The target is a bacterial nucleotidyltransferase.

Target sequence: MERDEALKILSEHKAEFREKHGVKSIAIFGSTARDEARPDSDVDILVEFEPNAEIGLFEFVRFKRRLERTLNCQVDLTTTGGLVPQLRDRILEEAHYAR

Starting binder sequence: NNPPGESEEDRIREFIIAAHAAAELAKFRGIPVSEEKANRMFSLYDRLKAKNPNPSYVPPESFPFSKANILRTIDYADKILKPLQ

Here is the predicted structure of the unmutated complex.
């Protein structure tokens, strides 16, 4: 999936993601963000949830599957707190946020 | 796009996926959980995987869920999924 296509689709759904899933911000990173993705590549997505959202495993899985249907591809969903410390700065530098 | 008649089935799949992730996280972190409950969740996921070769999967090391959230997920899923055995 192309970077700008993914960002456009995410931006179009951002209000729903916030209202129904508690999403504060959403970005792509990894091969999609670098325009290096193959047609069958997973899309790496970085999400931050609202501080008062009570996001557990059910809500996380529901949102992950919502993204997969919206983008019509597999999604590797990560939060900022879930980033491996050794890679955090690199991932945050390459991330492209949906407006 | 999911057909309109599959939304309930998709919700059940979401519960099975989440329950499996919670049981794996508990095992990975050494959180005590009933062996009976954990085995039911593993069995349901194996049956889902047999019918759907590429089910959505949440790796246990990729997300910092709290112990409290893991335990609540297991207990709630056990109640909801028990009739599906």
């Amino acid at each position: 999936m192309e970077r700008d296509e993914a960002l456009k689709i995410l931006s179009e759904h951002k209000a729903e993601f916030r209202e129904k899933h508690g999403v504060k911000s959403i970005a792509i990173f990894g091969s999609t963000a670098r325009d290096e993705a193959r047609p069958d590549s997973d899309v790496d997505i970085l999400v931050e949830f609202e501080p008062n959202a009570e996001i557990g495993l059910f809500e996380f899985v529901r949102f992950k599957r919502r993204l997969e249907r919206t983008l019509n591809c597999q999604v590797d969903l990560t939060t900022t707190g879930g980033l491996v410390p050794q890679l955090r700065d690199r991932i945050l530098e390459e991330a492209h946020y949906a407006r | 796009n999911n057909p309109p008649g599959e939304s309930e089935e998709d919700r059940i799949r979401e519960f099975i996926i989440a329950a499996h992730a919670a049981a794996e996280l508990a095992k990975f972190r050494g959180i005590p959980v009933s062996e009976e409950k954990a085995n039911r969740m593993f069995s349901l996921y194996d049956r889902l995987k047999a019918k759907n070769p590429n089910p959505s999967y949440v790796p246990p090391e990729s997300f910092p869920f709290s112990k409290a959230n893991i335990l609540r997920t297991i207990d709630y899923a056990d109640k909801i999924l028990k009739p599906l055995q």

Nothing here has been measured in the lab: all structures and effects on binding are computed predictions.

## Mutant 1: Asp10 to Glu

Problem: Asp10, in the binder's first helix, forms a salt bridge with target Arg65. What happens when it becomes Glu?

Solution: The predicted effect is positive, and this mutant becomes the current lead. Glu10 pairs with target Arg65 and Arg69, while binder Glu14 loses its packing and salt bridge with Arg65. The extra methylene probably brings the negative charge within reach of both arginines.

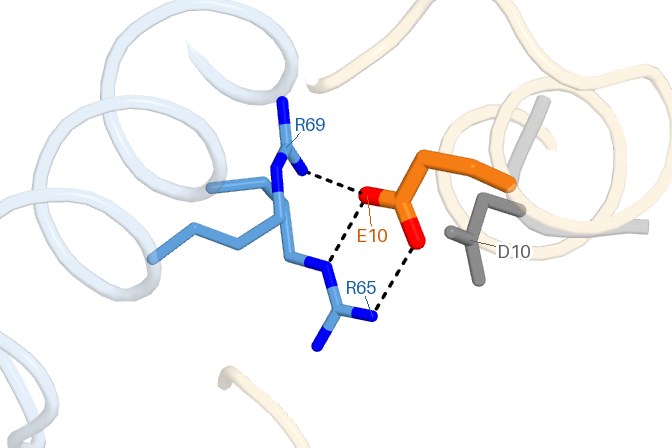
Asp10 to Glu, with the old side chain in gray, the new one in orange, and target Arg65 and Arg69 in blue. Each close-up shows one of several predicted models, with close polar atoms joined by dashes; some don't hold up in repeat predictions, and the text doesn't count them.

## Mutant 2: Phe15 to Ile

Problem: Phe15, also in binder helix 1, rests against target Phe58. How does Ile compare?

Solution: The mutant scores above the current lead and replaces it. Ile15 still meets Phe58, and binder Asn54 trades a backbone hydrogen bond to target Gln74 for a side-chain one. The smaller, branched residue may fit the ring more comfortably, though the contacts do not show why.

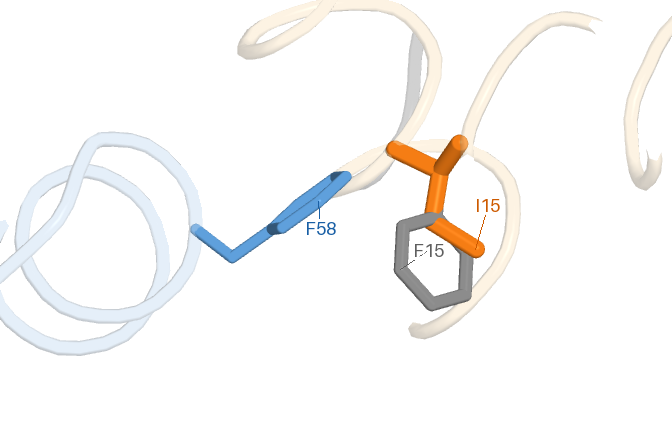
Phe15 to Ile beside target Phe58.

## Mutant 3: Thr73 to Met

Problem: In binder helix 3, Thr73 touches target Leu57 and Phe58. Does Met help or hurt?

Solution: It is expected to hurt, so Thr73 stays. Met73 touches the same residues and binder Ala21 gains contact with Leu57, but binder Tyr76 loses target Phe58 and binder Phe63 loses target Ile55. The longer side chain may disturb the surrounding packing.

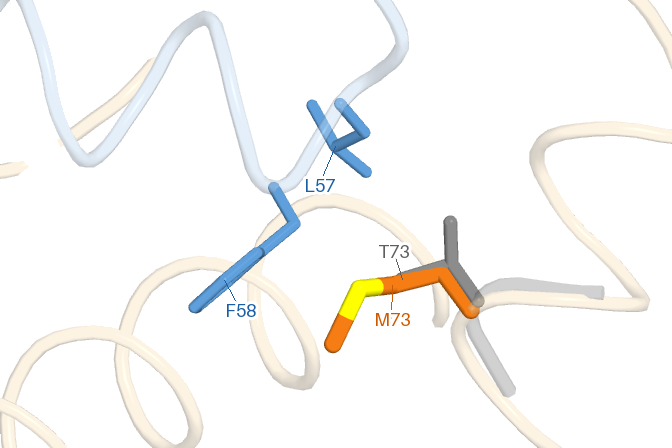
Thr73 to Met with target Leu57 and Phe58.

## Mutant 4: Ala21 to Met

Problem: Ala21 in binder helix 1 only grazes target Leu57. What does a mutation to Met do?

Solution: The predicted effect is negative, and the current lead stands. Met21 lies against target Leu57 and Phe60, but binder Asn54, Ser62 and Phe63 lose contacts with target Gln74, Phe60 and Ile55, respectively. The added bulk seems to win local packing at the expense of the binder's long loop.

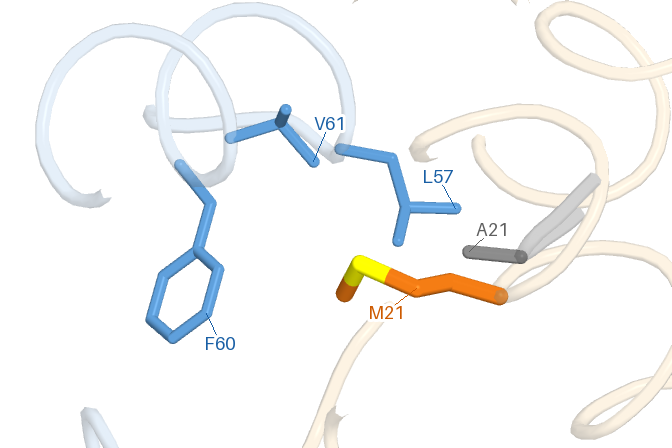
Ala21 to Met near target Leu57, Phe60 and Val61.

## Mutant 5: Ile17 to Lys

Problem: From binder helix 1, Ile17 presses against target Val61 and Arg65. How does Lys fare here?

Solution: It scores far below the current lead and is dropped. The binder cannot be placed reliably on the target, leaving no new contacts to interpret. A likely cause is that Lys brings a positive charge against a hydrophobic valine and beside an arginine of like charge.

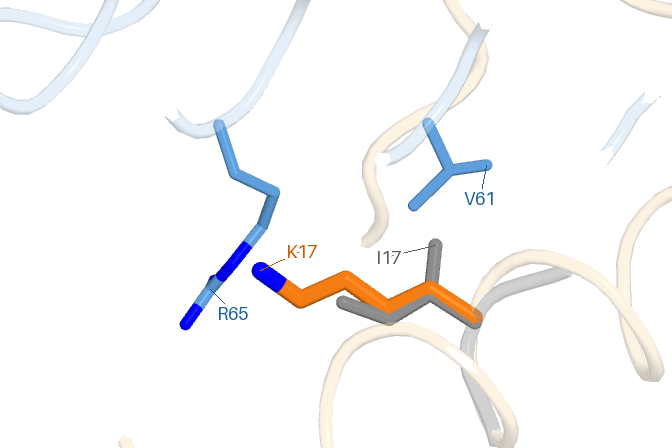
Ile17 to Lys, with the mutant laid onto the earlier design's pose beside target Val61 and Arg65.

## Mutant 6: Val58 to Gly

Problem: Val58, in the binder's long loop, sits against target Phe60 and Lys64. What follows from changing it to Gly?

Solution: The predicted effect is strongly negative, so Val58 remains. Gly58 has no lasting contact with the target, and the binder shifts. Its Leu25 gains target Leu57, but its Glu14 loses a salt bridge to target Arg62 and its Asn54 lets go of Gln74. Gly probably both removes a hydrophobic anchor and loosens the loop.

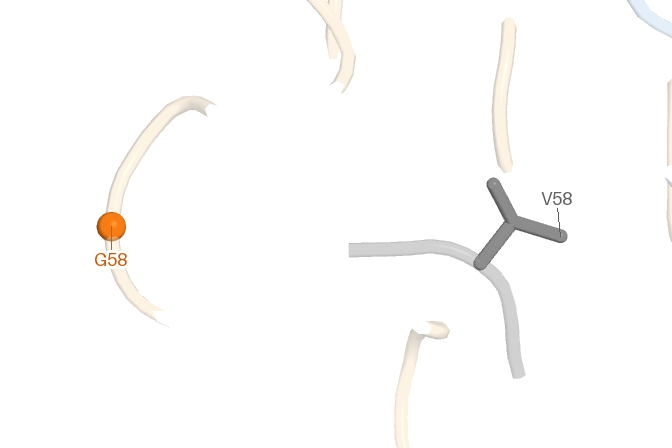
Val58 to Gly, with the old binder laid onto the new pose and no target residue near enough to draw.

## Mutant 7: Phe65 to Ala

Problem: Binder loop residue Phe65 covers target Gly56, Leu57 and Phe60. What is the effect of Ala?

Solution: The mutation is expected to help and joins the current lead. Ala65 touches only Leu57, but binder Phe63 now reaches target Gly56 and Leu57, and the backbone of binder Gly5 hydrogen-bonds to target Arg69. Removing one ring may let its neighbour settle onto the same patch.

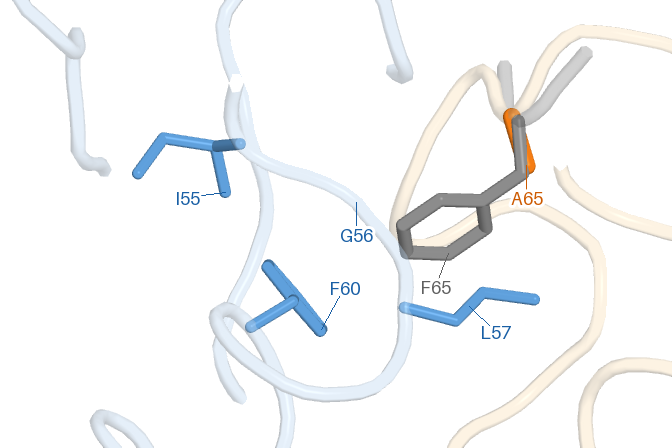
Phe65 to Ala with target Ile55, Gly56, Leu57 and Phe60.

## Mutant 8: Gly5 to Gln

Problem: Gly5, in the binder's N-terminal loop, makes a backbone hydrogen bond to target Arg69. How does Gln compare?

Solution: It scores about level with the current lead and is not adopted. Gln5 makes no consistent contact with the target, which suggests that the hydrogen bond from this end of the chain contributes little.

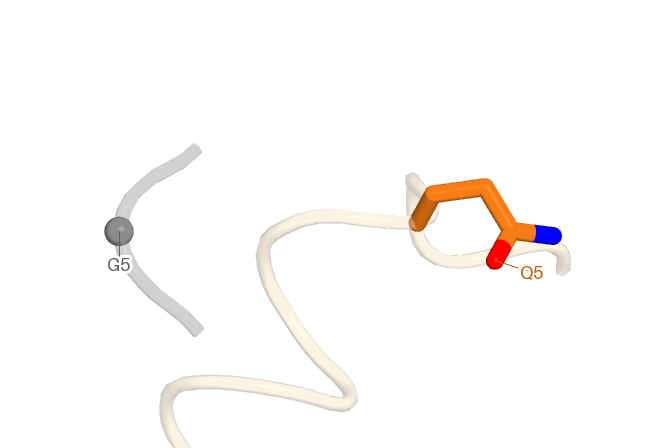
Gly5 to Gln, with the old binder laid onto the new pose and no target residue close enough to show.

## Mutant 9: Leu25 to Met

Problem: Leu25 in binder helix 1 contacts target Leu57. What happens with Met in its place?

Solution: The predicted effect is roughly neutral, and Leu25 stays. Met25 also contacts Leu57, while the hydrogen bond from binder Gly5 to target Arg69 disappears. These similarly sized hydrophobic residues appear to do the same job.

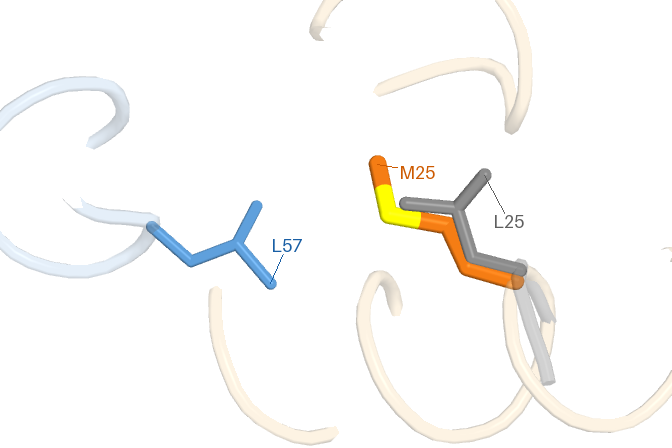
Leu25 to Met beside target Leu57.

## Mutant 10: Ile70 to Tyr

Problem: Ile70 in binder helix 3 makes only glancing contact with target Leu57. Does Tyr help or hurt?

Solution: Tyr is expected to hurt badly, and the current lead is unchanged. No dependable arrangement of the complex emerges, so contacts cannot explain the result. Ile70 may support the binder's own fold, in a space unsuited to a large ring with a polar tip.

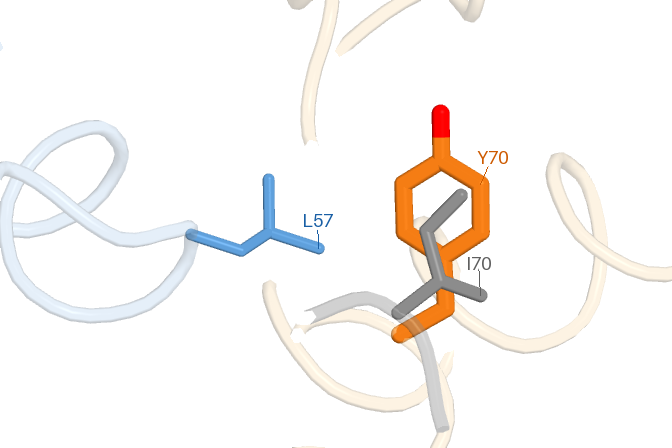
Ile70 to Tyr with target Leu57.

## Mutant 11: Tyr57 to Trp

Problem: Tyr57, in the binder's long loop, hydrogen-bonds through its backbone to target Lys64. How does Trp fare?

Solution: This mutant scores below the current lead and is set aside. Trp57 spreads over target Leu57, Phe60, Val61 and Lys64. Meanwhile binder Val58 loses Phe60 and Lys64, and binder Ser56 loses its hydrogen bond to target Glu68. The indole apparently displaces Val58 without making up for it.

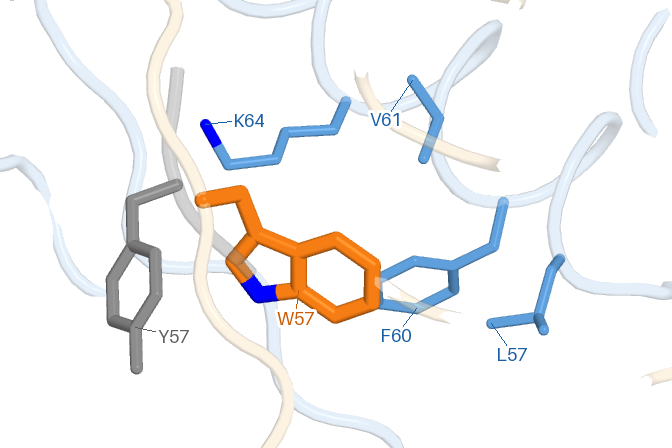
Tyr57 to Trp among target Leu57, Phe60, Val61 and Lys64.

## Mutant 12: Thr73 to Leu

Problem: In the current lead, Thr73 of helix 3 leans on target Phe58. What does Leu do here?

Solution: The predicted effect is large and negative, so Thr73 is retained. Leu73 meets target Leu57 instead of Phe58. Binder Ser62 and Pro64 lose their contacts with target Thr79, and binder Gly5 loses its bond to Arg69. Together with the Met result, this suggests that the site has little room for side chains larger than Thr.

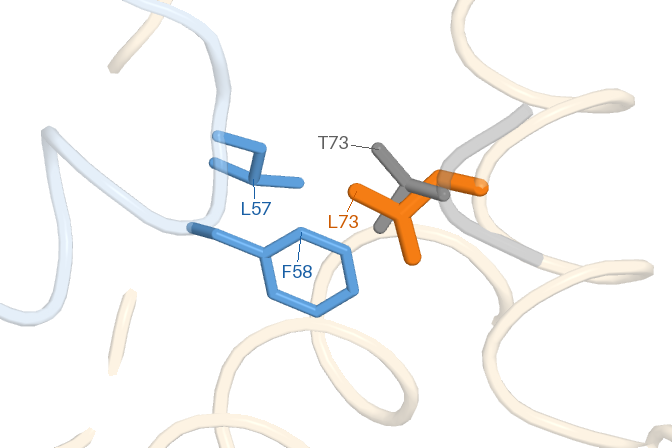
Thr73 to Leu next to target Leu57 and Phe58.

## Mutant 13: Glu14 to Ile

Problem: Glu14 in binder helix 1 lies against target Val61 and Arg62. What happens when it becomes Ile?

Solution: The mutant scores above the current lead and takes its place. Ile14 keeps the same partners, and binder Glu10 gains packing against target Arg65, although backbone hydrogen bonds from binder Gly5 to Arg69 and binder Ser62 to Thr79 drop out in this comparison. Glu14 has no salt bridge by this stage, so a hydrophobic residue probably better suits Val61 and the nonpolar stem of Arg62.

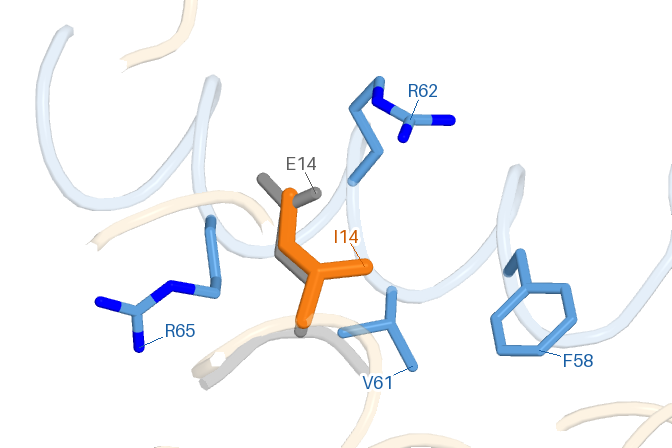
Glu14 to Ile with target Phe58, Val61, Arg62 and Arg65.

## Mutant 14: Leu25 to Met

Problem: With Ile14 in place, Leu25 of binder helix 1 just brushes target Leu57. How does Met compare in this setting?

Solution: Little change is expected, and the mutation is not kept. Met25 makes fuller contact with Leu57, but extra packing from this position seems to matter little.

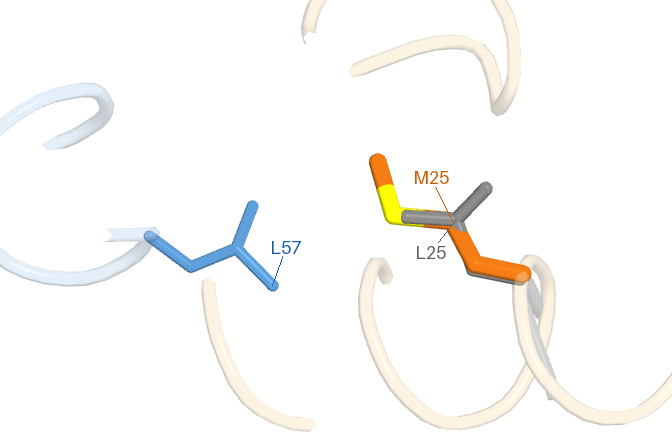
Leu25 to Met alongside target Leu57.

## Mutant 15: Asn54 to Arg

Problem: Binder loop residue Asn54 touches target Gln74 and hydrogen-bonds to it. What is the effect of Arg?

Solution: The mutant scores about the same as the current lead, which keeps Asn54. Arg54 still touches Gln74 and forms a salt bridge with target Asp42, but the hydrogen bond is gone, and binder Ile17 and Ser56 lose contacts with target Arg65. The gains and losses plausibly cancel.

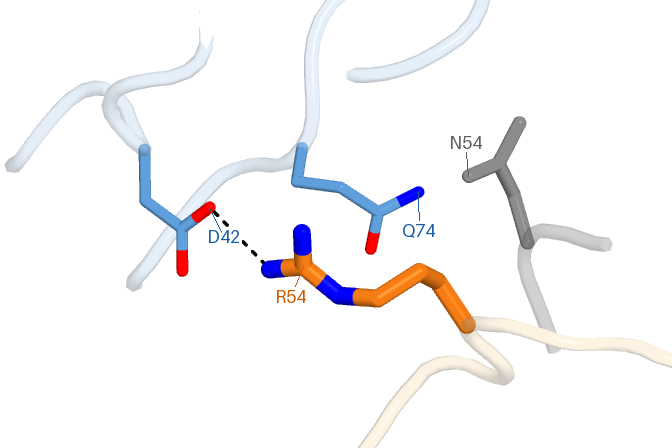
Asn54 to Arg near target Asp42 and Gln74.

## Mutant 16: Asn69 to His

Problem: Asn69 in binder helix 3 rests on target Gly56 and hydrogen-bonds to the backbone of target Leu57. How does His fare?

Solution: The predicted effect is about neutral, so Asn69 stays. His69 preserves those interactions and adds packing against Leu57, which binder Ala65 loses. Binder Pro3 and Ile14 gain target Arg62 and Phe58, respectively. His can probably stand in for Asn because it supplies the same hydrogen bond.

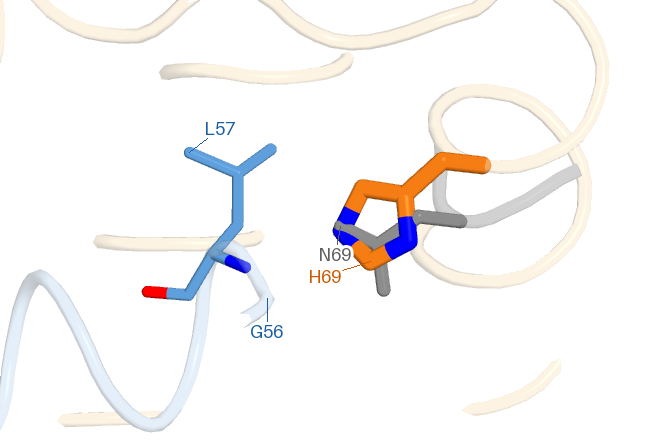
Asn69 to His with target Gly56 and Leu57.

## What the target wants

The best design carries Asp10 to Glu, Glu14 to Ile, Phe15 to Ile and Phe65 to Ala. It scores far above the starting binder, and its interface is predicted with confidence.

Final binder sequence: NNPPGESEEERIRIIIIAAHAAAELAKFRGIPVSEEKANRMFSLYDRLKAKNPNPSYVPPESFPASKANILRTIDYADKILKPLQ

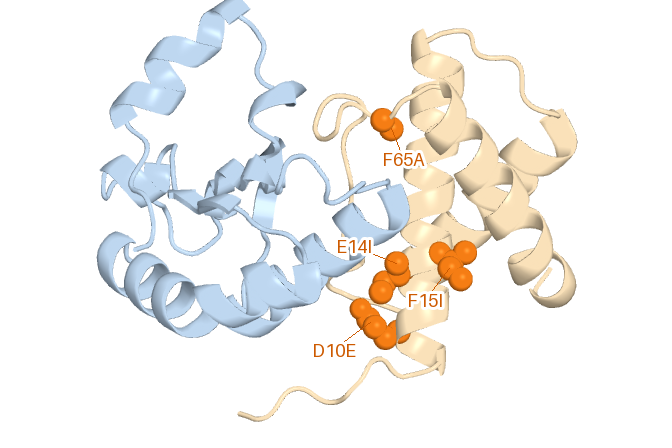
The whole final complex, with the target in pale blue, the binder in pale orange and side chains that differ from the start as orange spheres.

The predictions favor hydrophobic cover for the target's helical patch of Leu57, Phe58, Phe60 and Val61. The binder supplies it through aliphatic Ile14, Ile15, Ile17 and Ala18 in helix 1, Val58 and aromatic Phe63 in the long loop, and Thr73 and Tyr76 in helix 3. A small residue at binder position 65 appears to leave Phe63 room to pack.

Around that patch, they favor a long acidic side chain at binder position 10, facing target Arg65 and Arg69. Binder Asn69 hydrogen-bonds to the backbone of target Leu57, and in the final model the loop is held by bonds from Asn54 to target Gln74, Ser56 to target Arg65 and Glu68, and the Ser62 backbone to target Thr79. The binder tolerates Gln5, Met25, Arg54 and His69 individually, with no clear predicted gain.

The predictions argue against a positive charge at binder position 17, Gly at 58, and added bulk at 21, 57, 70 or 73. They favor side chains that fit the target while leaving their neighbours' packing in place.